The target is the RQC P-site tRNA stabilizing factor from Acidobacteriota.

Target sequence: MRLDLFLKATRLIARRTLAQKFCDAGMVSVNNSAAKSSREIKAGDKIEIKKGNRLTKVSVTQVPDKKQVSRQDAVNLYKIISEEVLHEDAPFEINLAAGEHNSEKADF

Starting minibinder: SREEKKREVLRLLAKIYEELKKENEGEPEDIFYDAADSFFKRYEDEELSSVLLEMLVKYSPEMLIKLVEKAYKAQ

Predicted starting complex, target first:
């Protein structure tokens, strides 16, 4: 099963288009290597997913025979190895007005 | 400029997010990612898509929802 379909079926990334975008951005790794959305997933694979400030690592328990899996059955397809919430820098606001006195840092 | 593109992305995404919120009763994070998915399908602009993807990579959904809500009120 393709990585993007596995991510959707497990609801680790519930939309296939987003799963593809995250893989293209290098935010999904399989066995410690950035993986394309087309990567074939096998039982025993370790998947690491970065979504914003959240880092989730899972081990694949089984690959489903079908693309649609109930929420209750989806959790049986993998085991959570770790979950980390990375610290974000202090929240800062985007200047929504086109302004000449933008923040001097421009760290957006 | 890149800054102007960020503002445009937030304004466009805010409209989609608020539309989906009115139509759905899901969790805000789920609705937000649905809005982002719809953005990528609706706007086939590589630069806007690149800007949105950068935001999704850098910021939590909680932060982005706050920005989107501010953008909606500011229009």
């Amino acid at each position: 099963m393709r990585l993007d379909l596995f991510l959707k079926a497990t609801r680790l990334i519930a939309r296939r288009t987003l799963a593809q975008k995250f893989c293209d951005a290098g935010m999904v790794s399989v066995n410690n290597s950035a993986a394309k959305s087309s990567r074939e997933i096998k039982a025993g694979d370790k998947i690491e997913i970065k979504k914003g400030n959240r880092l989730t690592k899972v081990s694949v328990t089984q690959v489903p025979d079908k693309k649609q899996v109930s929420r209750q059955d989806a959790v049986n397809l993998y085991k959570i190895i770790s979950e980390e919430v990375l610290h974000e820098d202090a929240p800062f606001e985007i200047n929504l007005a086109a302004g000449e006195h933008n923040s001097e840092k421009a760290d957006f | 400029s890149r800054e102007e593109k960020k503002r445009e992305v937030l304004r466009l995404l805010a409209k989609i997010y608020e539309e989906l919120k009115k139509e759905n009763e899901g969790e805000p994070e789920d609705i937000f990612y649905d809005a982002a998915d719809s953005f990528f399908k609706r706007y086939e602009d590589e630069e806007l898509s690149s800007v949105l993807l950068e935001m999704l990579v850098k910021y939590s959904p909680e932060m982005l929802i706050k920005l989107v809500e501010k953008a909606y009120k500011a229009q």

All structures and binding outcomes here are predictions, with no experimental affinity measurements behind them.

The first mutant carried L53->Y in helix 3 of the binder, where the leucine lay against the target's K21 and A25. It ranked worse than the starting design, which remained the template. The tyrosine lay along target R15, T17, L18 and K21, the pose shifted, and binder F40 lost touch with K21. The large ring with its polar tip may have been hard to accommodate in the original arrangement.

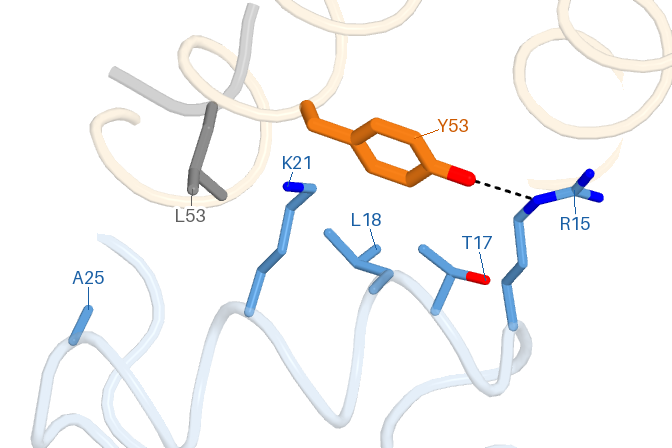
Binder L53->Y with target R15, T17, L18, K21 and A25, showing the old side chain in gray, the new one in orange and target residues in blue. These views use one predicted model apiece and draw its polar contacts as dashes; only those that persist from model to model count as bonds in the text.

Y33->D, in binder helix 2, replaced a ring that rested on target L18 and K51. The modelled interaction got stronger, and this mutant became the template. The aspartate still touched L18 but now formed a salt bridge with K51, while the pose shifted and binder L67 reached target L96. A carboxylate probably suited the neighboring lysine better than an aromatic ring did.

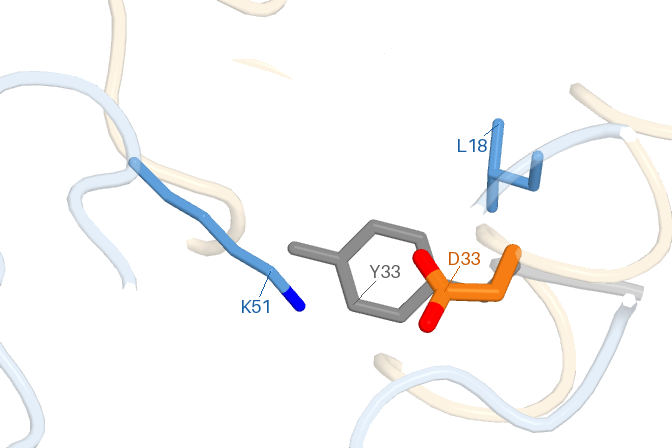
Binder Y33->D with target L18 and K51.

E29->Y and M55->V came together. Binder E29, in helix 2, formed salt bridges with target K51 and R54, whereas M55, in helix 3, only grazed target I94. The calculation strongly disfavored the pair. The tyrosine found no stable partner, and the valine stayed as marginal as the methionine. Losing the charge pairs is the likelier cause, although neither substitution was tested alone.

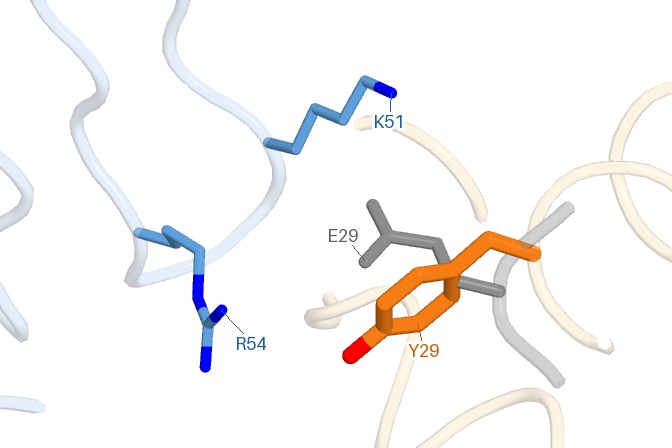
Binder E29->Y with target K51 and R54.

In binder helix 4, M63->R changed a side chain that leaned on target F92. The ranking was essentially unchanged, and the template was kept. The arginine merely brushed target E88, P91 and F108, while binder M55 settled against target I94, perhaps making up for the lost hydrophobic contact.

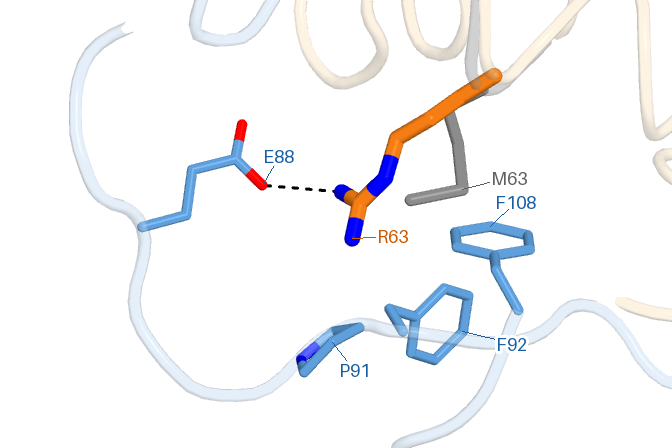
Binder M63->R with target E88, P91, F92 and F108.

L53->F returned to the binder leucine beside target K21 and A25. The calculation had no real preference, so leucine stayed. Phenylalanine kept those neighbors and added target F22 and M27, a wider footprint that brought no predicted gain. Since a ring was tolerated, the earlier tyrosine may have suffered from its hydroxyl, though it was tried on a different template.

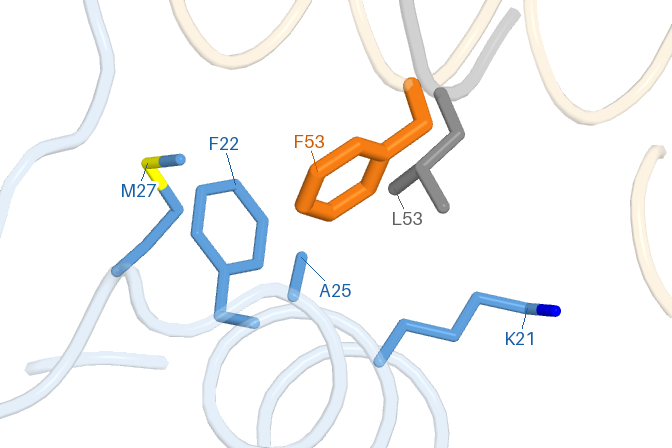
Binder L53->F with target K21, F22, A25 and M27.

The next mutant combined E3->R, at a helix 1 position that skimmed target E93, I94 and N95, with D34->Q, at a helix 2 position salt-bridged to target R15. It ranked about level with the template and was not retained. The arginine remained peripheral, and the glutamine held R15 through a hydrogen bond, apparently an adequate replacement. Binder K58 gained a salt bridge to target E93, while Y59 and M63 came away from target F92.

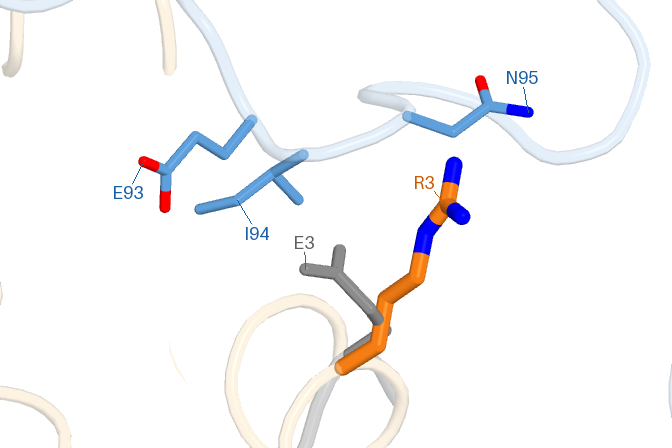
Binder E3->R with target E93, I94 and N95.

R7->H altered a helix 1 arginine that lay against target N95 and A98. The modelled interaction got weaker. Histidine made a hydrogen bond to the N95 backbone but gave up the side-chain packing, which suggests that the reach of arginine was useful along this stretch of the target.

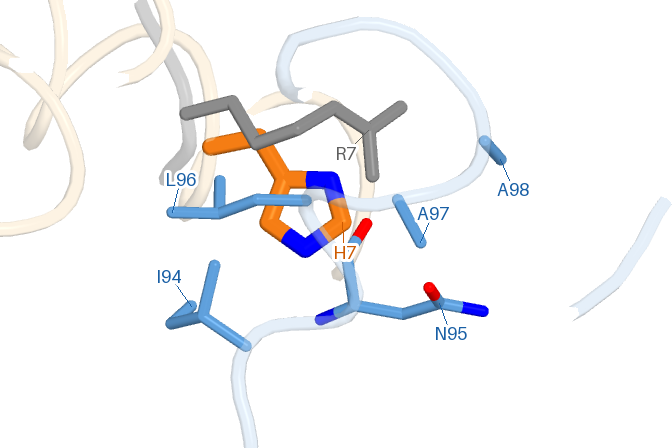
Binder R7->H with target I94, N95, L96, A97 and A98.

E3->D shortened the binder glutamate at the fringe of target E93, I94 and N95. The ranking hardly moved, and the template stood. Aspartate made no lasting contact, and binder M63 and L67 slipped off target F92 and L96, respectively. Position 3 seemed to contribute little in this template.

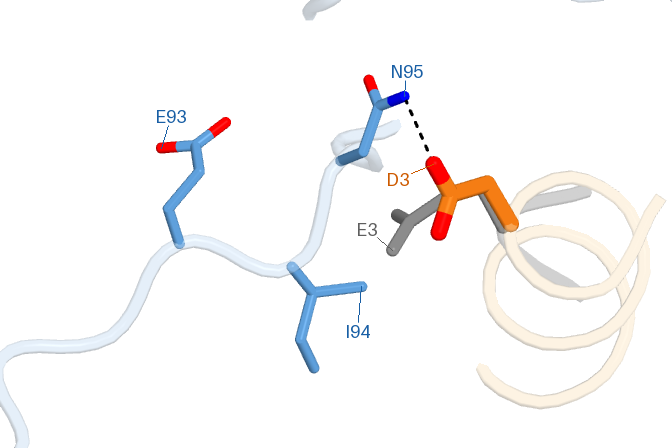
Binder E3->D with target E93, I94 and N95.

Further along helix 1, L10->H replaced a leucine in contact with target I94. The modelled interface deteriorated sharply. Histidine had no steady hold on the target, and the M63 and L67 contacts again disappeared. Because those same losses were tolerated with E3->D, the likelier problem was a polar ring where the target's greasy loop called for a hydrocarbon.

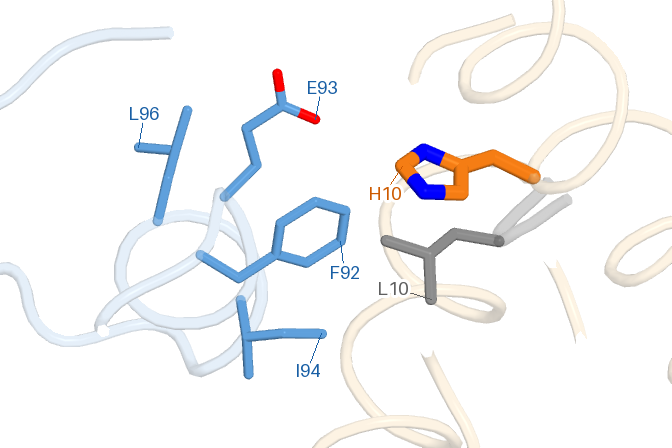
Binder L10->H with target F92, E93, I94 and L96.

D37->W was paired with K66->I. Binder D37, in helix 2, sat against target R15, and K66, in helix 4, had no consistent target partner. This mutant ranked worse. Tryptophan still lay on R15, isoleucine stayed out of the interface, and binder L10 picked up target F92 as M63 lost it. A bulky indole beside R15 may have been awkward, but an indirect effect of K66->I cannot be excluded.

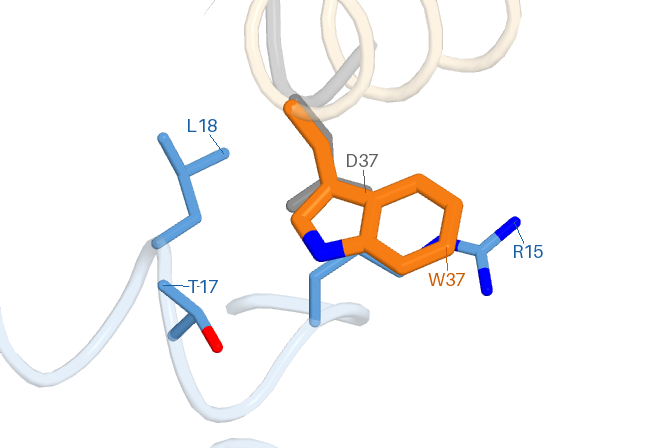
Binder D37->W with target R15, T17 and L18.

S60->L fell in the binder loop between helices 3 and 4, where serine lightly touched target K51, G52 and N53. It was heavily disfavored by the calculation. The complex could no longer be placed with confidence, so there were no reliable contacts to interpret. Possibly this turn needed a small polar residue, for its own shape or to fit beside the target.

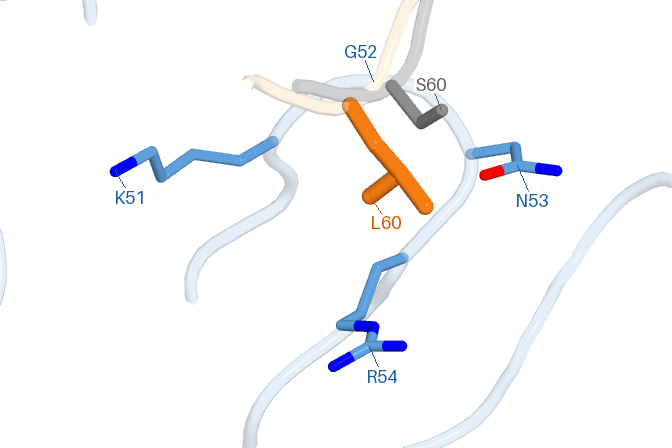
Binder S60->L with target K51, G52, N53 and R54.

In the same binder loop, Y59->M exchanged a ring that rested on target F92. The modelled interaction became much weaker. Methionine still reached F92, and although binder L67 lost target L96, the contacts hardly explain so large a drop. A flexible chain may have been a poor stand-in for a rigid aromatic face.

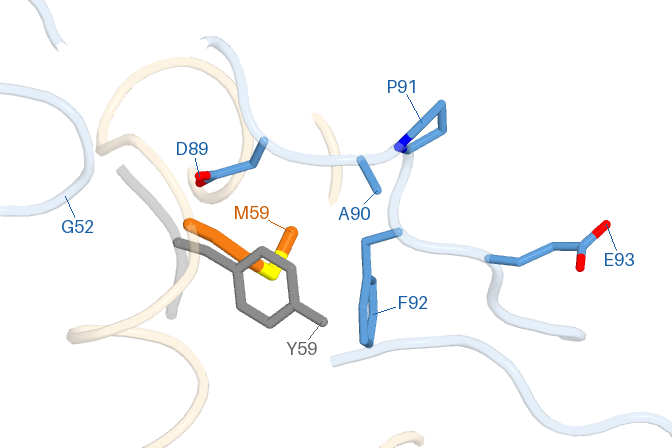
Binder Y59->M with target G52, D89, A90, P91, F92 and E93.

L67->Q put an amide in helix 4, where leucine touched target F92, L96 and F108. The modelled interface improved, and the substitution joined Y33->D in the template. Glutamine kept only F92, but binder L10 now met F92 as well, and M55 met target I94. The benefit may have come from letting the target's loop settle against these other hydrophobic side chains.

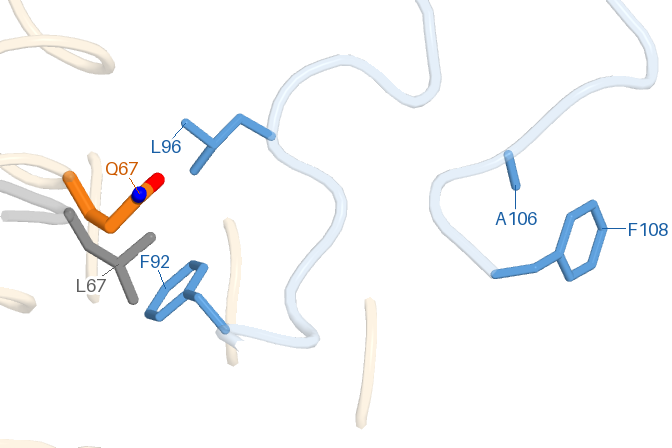
Binder L67->Q with target F92, L96, A106 and F108.

K6->R exchanged one long cation for another in helix 1, next to target I94. The calculation found little difference, and lysine was kept. Arginine preserved the I94 contact. Elsewhere, binder Q67 gained a hydrogen bond to the I94 backbone and K70 a salt bridge to target E93, while L10 lost target F92 and L96, changes that may have cancelled out.

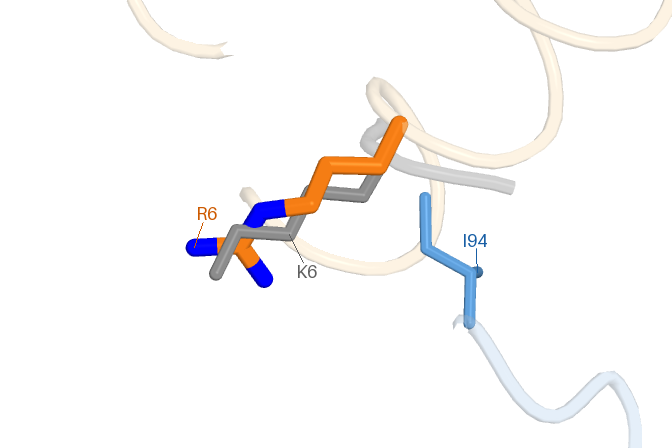
Binder K6->R with target I94.

With F40->W, the helix 2 ring lying on target L18 and K21 was enlarged. The mutant ranked far worse. Tryptophan kept the same neighbors, but binder L53 and V57 lost target F22, and L56 lost its backbone hydrogen bond to target G52. The larger ring probably pushed the adjacent helix 3 out of place, a cost that new polar contacts elsewhere did not repay.

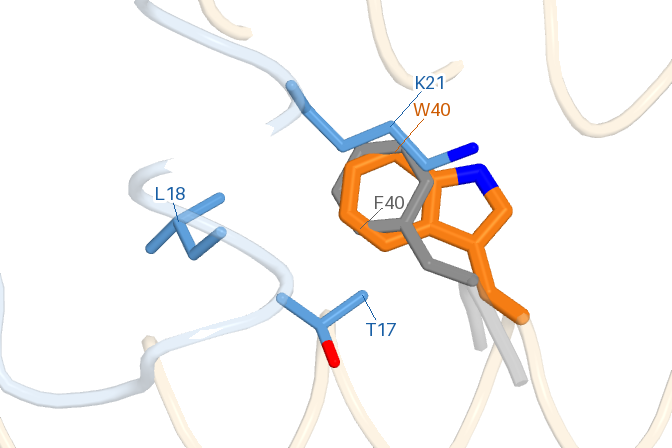
Binder F40->W with target T17, L18 and K21.

R7->L and K70->A were made together. Binder R7 ran along target N95, L96 and A98, and K70, in helix 4, touched L96. The calculation disfavored the combination. Leucine contacted target I94 and L96, alanine scarcely reached L96, and binder L10 lost I94. The result echoed R7->H in suggesting a need for the long arginine, though shortening K70 may have contributed.

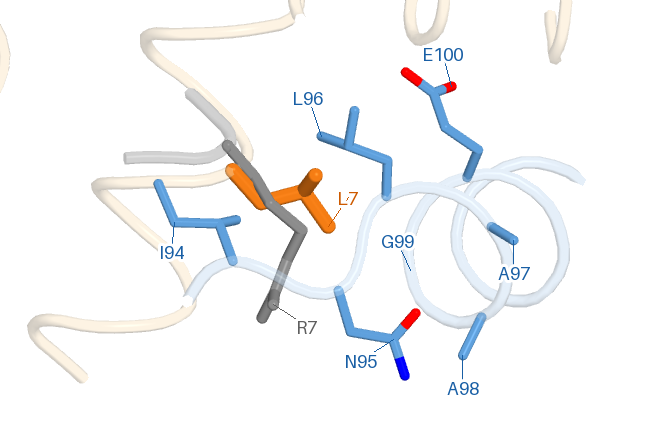
Binder R7->L with target I94, N95, L96, A97, A98, G99 and E100.

Another mutant joined K6->I with D37->G. Binder K6 touched target I94, while D37 lay against target R15 and hydrogen-bonded to T17. The modelled interaction strengthened, and both substitutions entered the template. Isoleucine spread over target F92, E93 and I94, binder R2 gained a salt bridge to E93, and glycine left only glancing contacts with R15, T17 and L18. A branched hydrophobe plausibly suited the loop, and removing a side chain may have eased the approach of helix 2, but the two effects could not be separated.

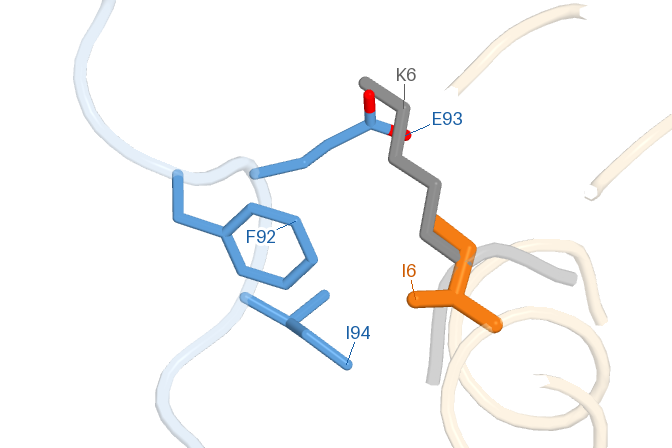
Binder K6->I with target F92, E93 and I94.

D30->N and F40->I both lay in binder helix 2. D30 touched target A14 and formed a salt bridge with R71, and F40 rested on target K21. The modelled interface deteriorated. Asparagine kept A14 but not the salt bridge, and isoleucine contacted target T17 and K21. Binder R2 also lost target E93, and I6 lost F92 and E93. Either the missing charge or the missing ring could have been responsible.

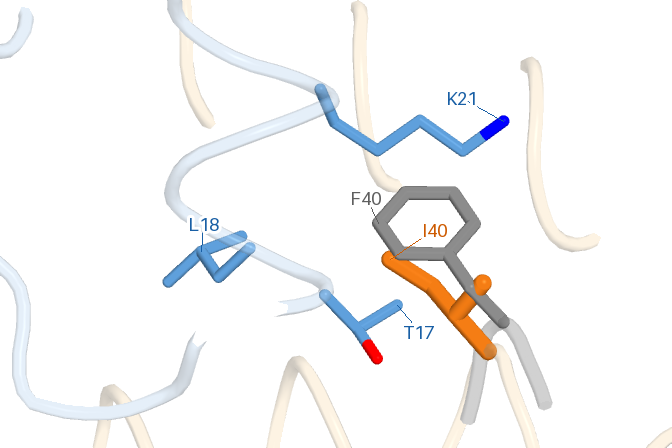
Binder F40->I with target T17, L18 and K21.

The best design therefore carried K6->I, Y33->D, D37->G and L67->Q. It ranked far better than the starting design, and its interface was predicted with confidence.

Final sequence: SREEKIREVLRLLAKIYEELKKENEGEPEDIFDDAAGSFFKRYEDEELSSVLLEMLVKYSPEMLIKQVEKAYKAQ

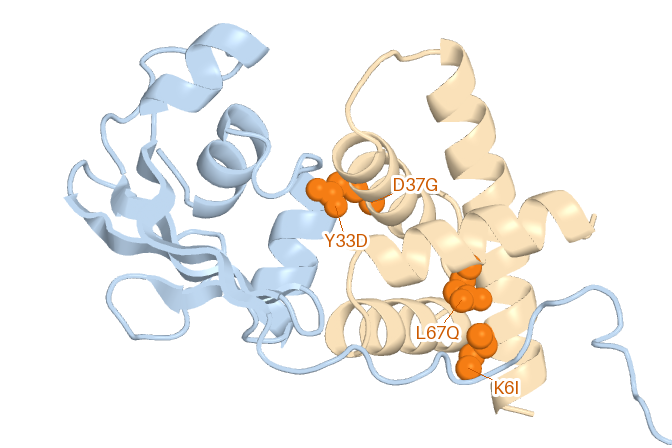
The final complex, with the target in pale blue, the binder in pale orange and side chains that differ from the start as orange spheres.

For this target, the predictions favor a binder that meets its basic surface with acids and its F92 to L96 loop with nonpolar side chains. Binder D33, E29 and E62 served target K51 and R54, while D30 paired with R71 and D34 with R15. The aspartate at 33 had the most direct support, and a neutral amide appeared acceptable at 34. Against the loop, the calculation favored leucine at binder position 10, tyrosine at 59 and a long arginine at 7. Isoleucine at 6 and glycine at 37 were favored as a pair, and glutamine outranked leucine at 67.

Near target L18, K21 and F22, the predictions favor phenylalanine at binder position 40 and either leucine or phenylalanine at 53, with the small serine kept at 60 in the nearby turn. Positions 3 and 63 were more forgiving. They argue against histidine at 7 or 10, tryptophan at 40, tyrosine at 53, methionine at 59 and leucine at 60, and, less certainly, against removing the acids at 29 and 30 or adding bulk at 37.